Researcher: The target is a DUF4156 domain-containing protein from Bdellovibrio, possibly a single domain of it. Its site combines loops, strands and a helical surface, and the binder is a nanobody.

Target sequence: MKALVSALLISFVSFSASARSIIPVNTFKDASLNVCPKDIVGCAHTINLDGKKTALAVDEDSRAAEQTINTLIGNAQFHKMKQTAPFTVKGYYTVRGVFPNPTVKRTVFVVLEVSDVKLAR

Starting nanobody: QVQLVESGGGLVQAGGSLRLSCAASGATFSDLIMTWFRQAPGKEREFVAAVSLSGSSTTYLPSVKGRFTISRDNAKNTVYLQMSSLKPEDTAVYYCGGRYAYRAYEGGRSLYWGQGTQVTVSS

Computed backbone of the complex, before any changes:
């Protein structure tokens, strides 16, 4: 009997000709977003990866991924949902400083690709 | 397309008050979360305050909470920063920024930016 297991696929992505480090890429088959209400500030949208809540970012050069993530968030906000349906995501972890308190650094997951999206109706 | 223009900066004595304005041109102002940032020479740009689409929800940098008030007037496409009890440490270029509520980014990156207005607080 084969068990369906979300395999962590690690691949390397070279960024730009500026000689950036190779960053491991991860794939999660059962990701979801935690979505802030539309008219609230001081709340950040987050991503669930294997049941772990992680800070969310989207790669600036990944326009399709950015559009899809924004659509997922907007759809959830329209329907007043706190969490999206699961989807498949590919991305990488990095550490970024946090506004408004720059002494706080946090691990973020930077989205590169999104697939298997289901929007609420 | 949204363009943002800040105004109201200047020189003010410590303990004084100043009101910054940011006028938006574009059809979507009421859809934007509006944010003030500031940048002092040699420092990273820092979040100051944000106001929700309706104006009902606000958040502040802890060091300015109680001294600064962000507000908006959606009829005038304008966001304000009322600054009181100003300190020399508040000296910076103040930037107005706007983002959609569905954006994944926390307040450090806005979709739209103004050109900034200088605030200088003398001792």
């Amino acid at each position: 009997m084969k068990a369906l297991v979300s395999a962590l696929l690690i691949s390397f992505v070279s960024f730009s000709a500026s000689a950036r480090s190779i960053i491991p890429v991860n794939t999660f088959k059962d990701a979801s977003l935690n979505v802030c209400p539309k008219d609230i500030v001081g709340c950040a949208h987050t991503i669930n990866l294997d049941g772990k809540k992680t800070a969310l970012a989207v790669d600036e050069d990944s326009r399709a991924a950015e559009q899809t993530i924004n659509t997922l968030i907007g759809n959830a906000q329209f329907h007043k949902m706190k969490q999206t349906a699961p989807f498949t995501v590919k991305g990488y972890y990095t550490v970024r400083g946090v506004f408004p308190n720059p002494t706080v650094k946090r691990t973020v997951f930077v989205v590169l690709e999104v697939s298997d999206v289901k929007l609420a109706r | 397309q949204v363009q943002l223009v800040e105004s109201g900066g200047g020189l003010v004595q410590a303990g004084g008050s100043l009101r910054l304005s940011c006028a938006a041109s574009g059809a979507t102002f009421s859809d934007l979360i509006m944010t003030w940032f500031r940048q002092a020479p040699g420092k990273e740009r820092e979040f100051v305050a944000a106001v929700s689409l309706s104006g009902s929800s606000t958040t502040y940098l802890p060091s300015v909470k109680g001294r600064f008030t962000i507000s908006r007037d959606n009829a005038k496409n304008t966001v304000y920063l009322q600054m009181s009890s100003l300190k020399p440490e508040d000296t910076a270029v103040y930037y107005c920024g706007g983002r959609y509520a569905y954006r994944a980014y926390e307040g450090g990156r806005s979709l739209y930016w103004g050109q900034g207005t200088q605030v200088t607080v003398s001792s």

Modeller: All structures and outcomes here are computed, with no experimental measurements behind them. Numbering is sequential along each chain, not an antibody scheme. Each variant is made from and compared with the reference, the best design so far.

Researcher: What do A101->S and Y105->F do in the binder's CDR3?

Modeller: The ranking is essentially unchanged, so the start remains the reference. Serine adds a hydrogen bond to the target's K38 backbone, while the ring at 105 leaves target A57 and V58 for F99.

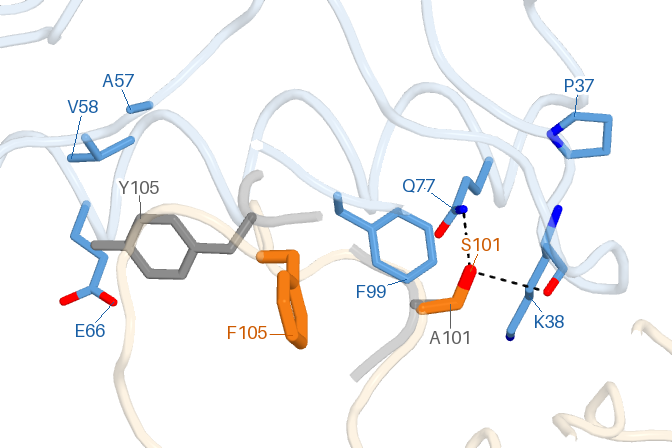
A101->S and Y105->F near target K38, Q77 and F99, with old side chains gray, new ones orange and target residues blue. Dashes in these pictures mark polar contacts in a single prediction; the text follows the consensus of the predictions, so the two can differ.

Researcher: And L53->T in CDR2, with Y105->L and R109->Y in CDR3?

Modeller: That ranks far worse. Binder L53 lay against target K38, Y105 against A57 and V58, and R109 grazed E60. The variant cannot be placed reliably, so its contacts offer no explanation.

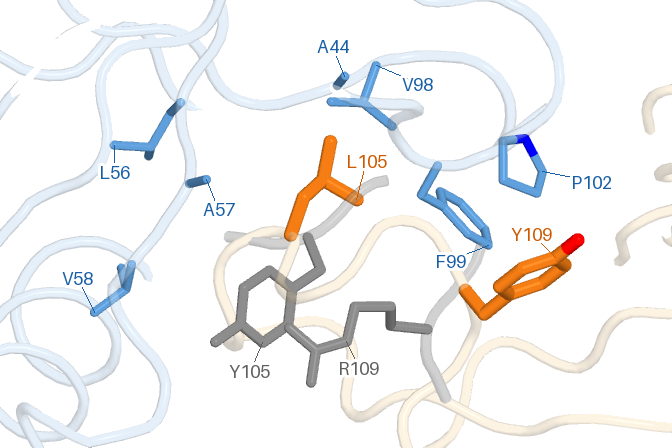
Y105->L and R109->Y with target A57, V58 and F99.

Researcher: What about A104->V with Y105->F?

Modeller: It ranks better and becomes the reference. Valine keeps alanine's contact with target L56, phenylalanine meets F99, and binder E106 gains contact with target A57 and a salt bridge to R96. The larger valine may fill this hydrophobic patch better, though neither substitution appears alone.

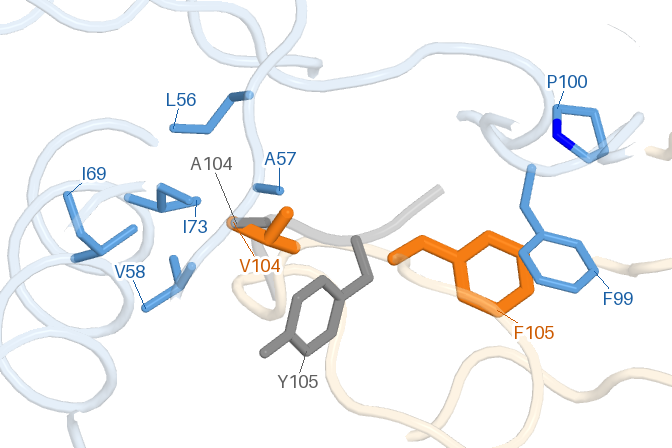
A104->V and Y105->F beside target L56, V58 and F99.

Researcher: How do S54->K in CDR2 and Y102->P in CDR3 fare?

Modeller: They are computed to be strongly unfavorable, with no dependable pose. Binder S54 hydrogen-bonded to target D39, and Y102 rested on helix residues N70 and I73. Proline removes the aromatic ring and constrains the backbone, which could distort the loop.

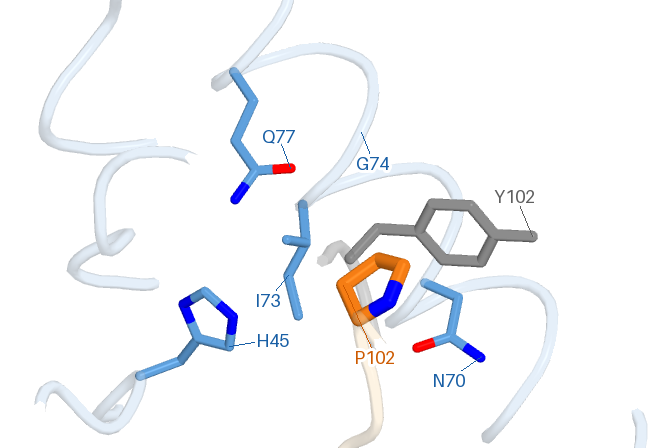
Y102->P with target N70, I73 and G74.

Researcher: Suppose S57->Y in CDR2 comes with A101->Q and Y102->S.

Modeller: The variant ranks far worse, and its placement is uncertain. Binder S57 and A101 sat against target I40 and K38 respectively, where larger side chains may not fit. Serine also removes the ring that covered the helix.

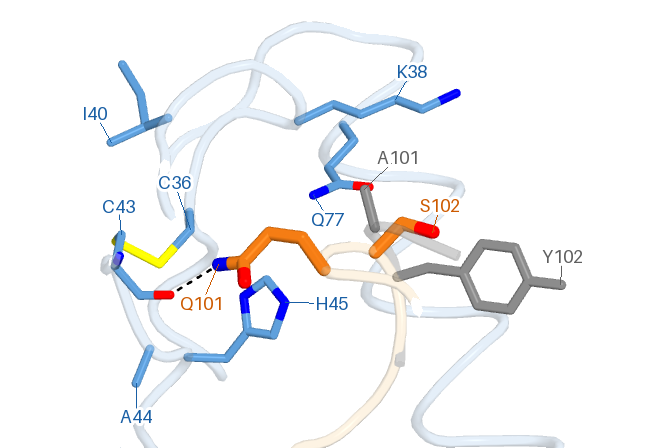
A101->Q and Y102->S with target K38, H45 and Q77.

Researcher: What of A101->S with R103->W?

Modeller: The pair ranks about level and is not kept. Serine again bonds to the target's K38 backbone, while tryptophan replaces a salt bridge to target E66 with a hydrogen bond. Binder F105 loses target F99, so gains and losses may cancel.

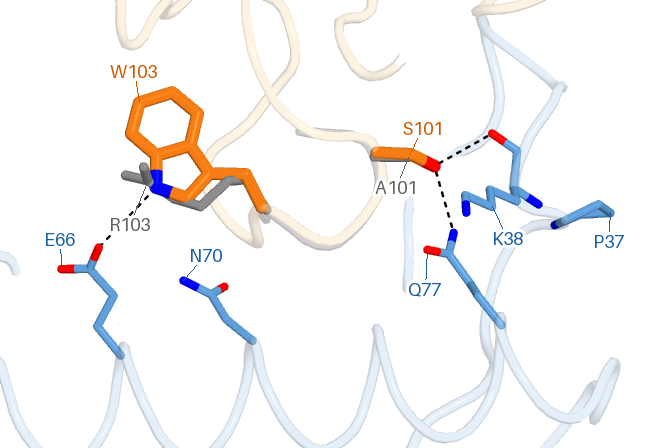
A101->S and R103->W near target K38, E66 and Q77.

Researcher: And A101->S and R103->W together with E106->T?

Modeller: This is computed to be favorable, and all three enter the reference. Glutamate touched target A57 and paired with R96; threonine instead nestles against V58 and E66, its backbone bonding to R96. Binder V104 gains target V58 and S101 bonds to K38 and Q77, while W103 only skims the surface.

Only E106->T separates this from the previous variant, so it makes the difference in this background. A short, neutral side chain plausibly suits the target's hydrophobic V58 and acidic E66 better than another acid does.

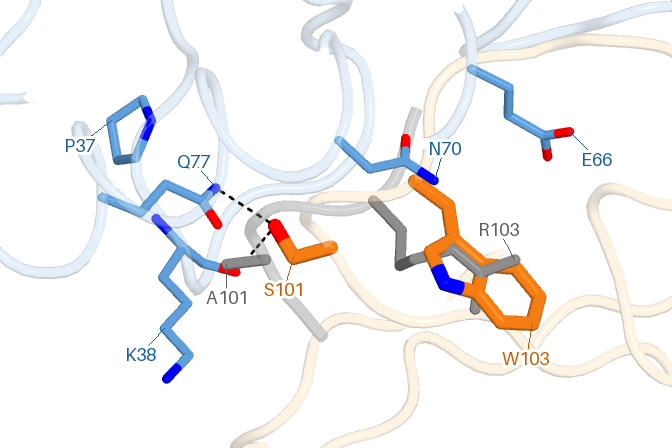
A101->S and R103->W beside target K38, E66 and N70.

Researcher: What happens with I33->L in CDR1 and S54->K?

Modeller: The ranking hardly moves, and the reference stays. Leucine loosens isoleucine's contact with target V41. Lysine loses serine's side-chain hydrogen bond to target D39 but keeps the backbone one. This tolerance suggests that proline was the main problem when S54->K accompanied Y102->P.

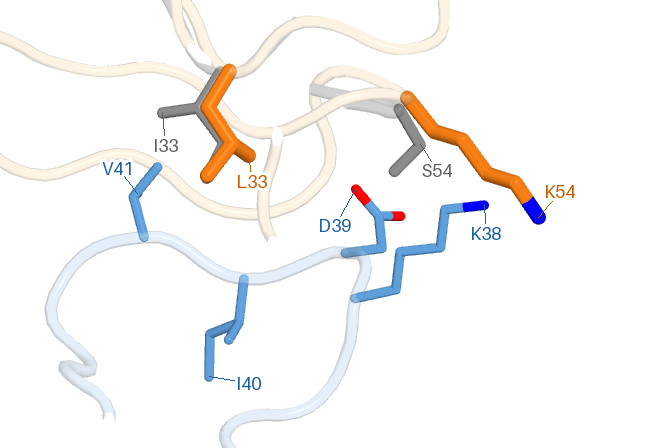
I33->L and S54->K near target D39 and V41.

Researcher: How about Y102->S with T106->Y?

Modeller: It ranks far worse, and the binder shifts. Serine keeps target I73 but loses N70 and G74. Tyrosine trades threonine's contacts for target L56, A57, V98 and F99, and binder F105 loses its backbone pairing with target V58. The bulk at 106 may displace the loop.

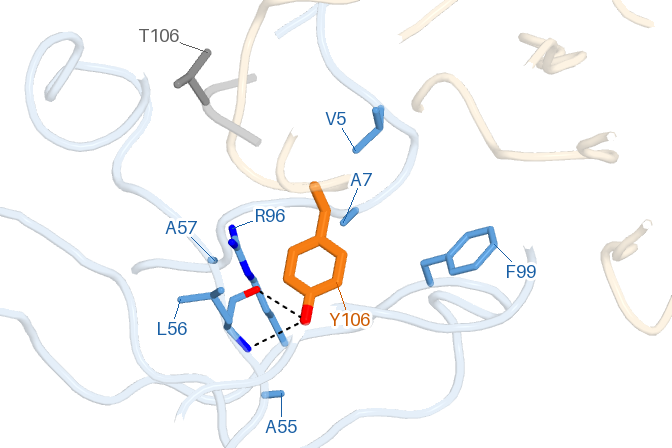
T106->Y near target L56, A57 and F99, with the old binder overlaid on the new pose.

Researcher: What follows from S56->Y in CDR2, S101->R and R109->K?

Modeller: The set is computed to be highly unfavorable, and no trustworthy pose emerges. Binder S56 bonded to target D39, S101 to K38, H45 and Q77, and R109 to E60 and E66. Large replacements for the serines may crowd these polar contacts.

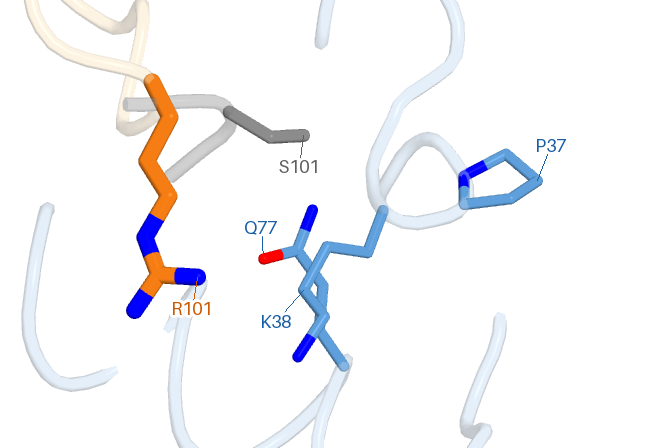
S101->R with target P37, K38 and Q77.

Researcher: And S52->F with S56->T, both in CDR2?

Modeller: That ranks far worse, without a settled pose. Both serines hydrogen-bonded to target D39. Phenylalanine has no hydroxyl and threonine adds a branch, so either could upset the arrangement around that carboxylate.

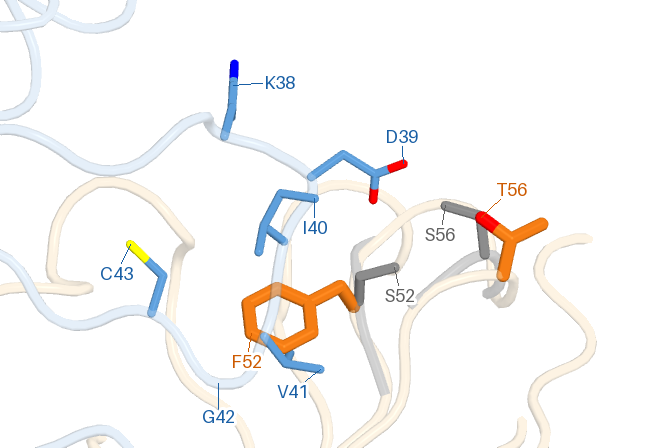
S52->F and S56->T near target D39 and I40, with the variant overlaid on the earlier pose.

Researcher: What do F105->Y and S110->R do in CDR3?

Modeller: They rank far worse, and the pose moves. Phenylalanine paired with the target's V58 backbone and touched R96 through F99, plus P102; tyrosine retains only F99. Position 110 leaves target F99 for a salt bridge with E66, but approaches positively charged R63. Repulsion or a poorly accommodated hydroxyl could be responsible.

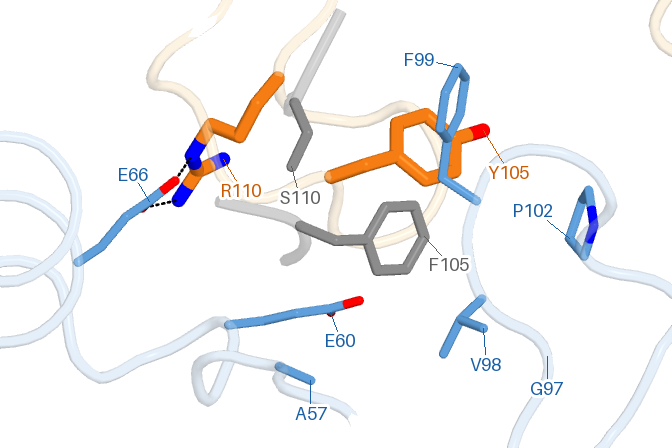
F105->Y and S110->R with target E66, V98 and F99.

Researcher: What about R99->L and T106->A in the same loop?

Modeller: Together they are computed to be very unfavorable. Leucine preserves arginine's contact with target F99, but alanine gives up V58, E66 and the bond to R96, merely brushing G97. That points toward position 106 without isolating it.

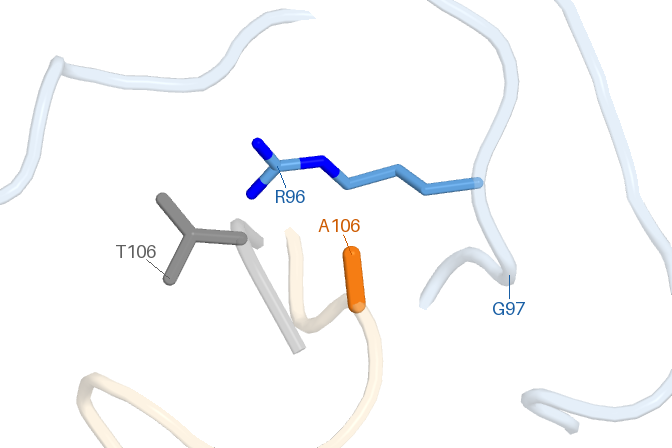
T106->A near target R96 and G97, with the old binder overlaid on the new pose.

Researcher: And R99->K with L111->F, also in CDR3?

Modeller: This one ranks worse. Both original residues touched target F99. Phenylalanine still does, but lysine makes no lasting contact, perhaps leaving that target ring less enclosed.

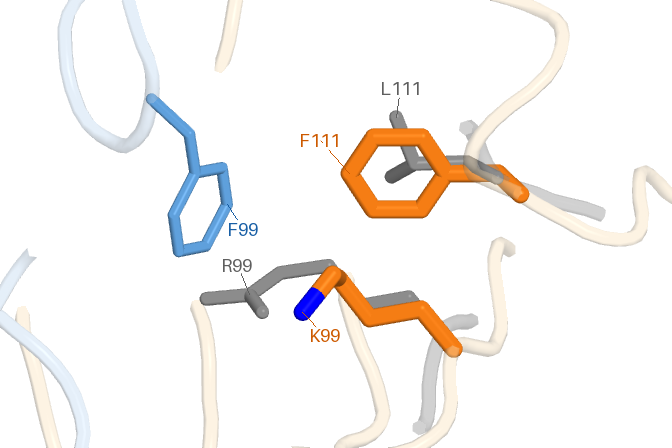
R99->K and L111->F around target F99.

Researcher: How does S54->H with V104->L compare?

Modeller: It ranks far worse and has no reliable placement. Binder S54 bonded to target D39, while V104 fitted among L56, A57, V58 and I69. Since position 54 accepted lysine, leucine overfilling the valine's space is a reasonable but unproven reading.

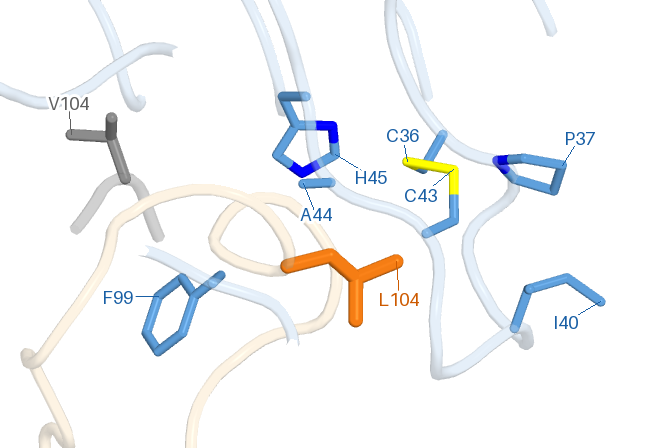
V104->L with target I40, H45 and F99, the variant overlaid on the earlier pose.

Researcher: Suppose Y102->N, W103->R and T106->A are combined.

Modeller: The combination is computed to be strongly unfavorable. Asparagine scarcely reaches the helix that tyrosine covered, and alanine keeps target E66 but loses V58 and R96. Arginine meets target N70 more closely than tryptophan did, apparently without compensating.

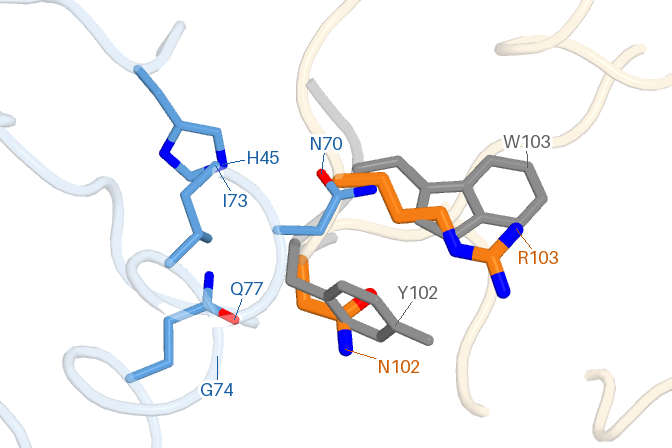
Y102->N and W103->R beside target N70, I73 and G74.

Researcher: What about L53->V, Y102->S and F105->I?

Modeller: The variant ranks worse. Valine keeps the backbone bond to target D39 but loses K38. Serine retains only target I73, and isoleucine only F99, so losing both aromatic rings probably thins the interface.

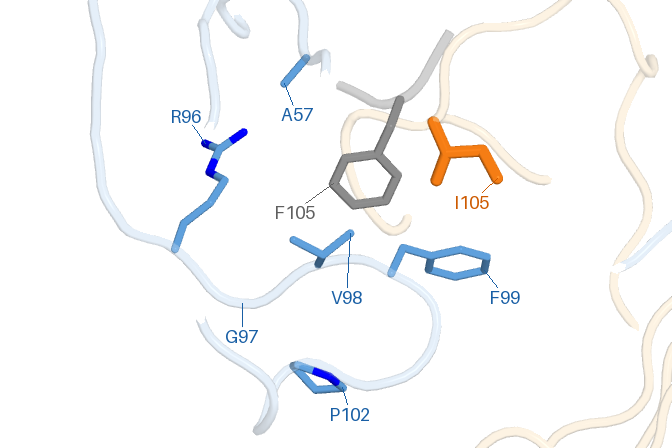
F105->I among target R96, V98, F99 and P102.

Researcher: Which design is best overall?

Modeller: The one carrying A101->S, R103->W, A104->V, Y105->F and E106->T. It ranks far better than the start, with a confidently predicted interface.

Its sequence: QVQLVESGGGLVQAGGSLRLSCAASGATFSDLIMTWFRQAPGKEREFVAAVSLSGSSTTYLPSVKGRFTISRDNAKNTVYLQMSSLKPEDTAVYYCGGRYSYWVFTGGRSLYWGQGTQVTVSS

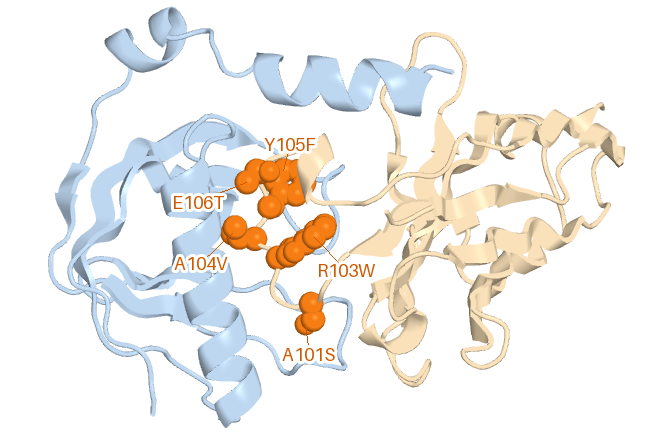
The final complex, with the target pale blue, the binder pale orange and side chains that differ from the start as orange spheres.

Researcher: What does this target want from a binder?

Modeller: The predictions favor small hydroxyl side chains at binder 52 and 56 around target D39, with more latitude at 54, while I33, L53 and S57 contact the target's K38 to V41 loop. In CDR3 they favor alanine or serine at 101, tyrosine at 102 against the helix, compact valine at 104 in the hydrophobic patch, phenylalanine at 105 along target R96 to F99, and threonine over glutamate at 106. Binder R99, S110 and L111 surround target F99, whereas W103 makes little contact.

They argue against bulk at 52, 101 and 106, leucine at 104, alanine at 106, and losing the ring at 102. Because substitutions came in groups, most of these preferences remain inferences.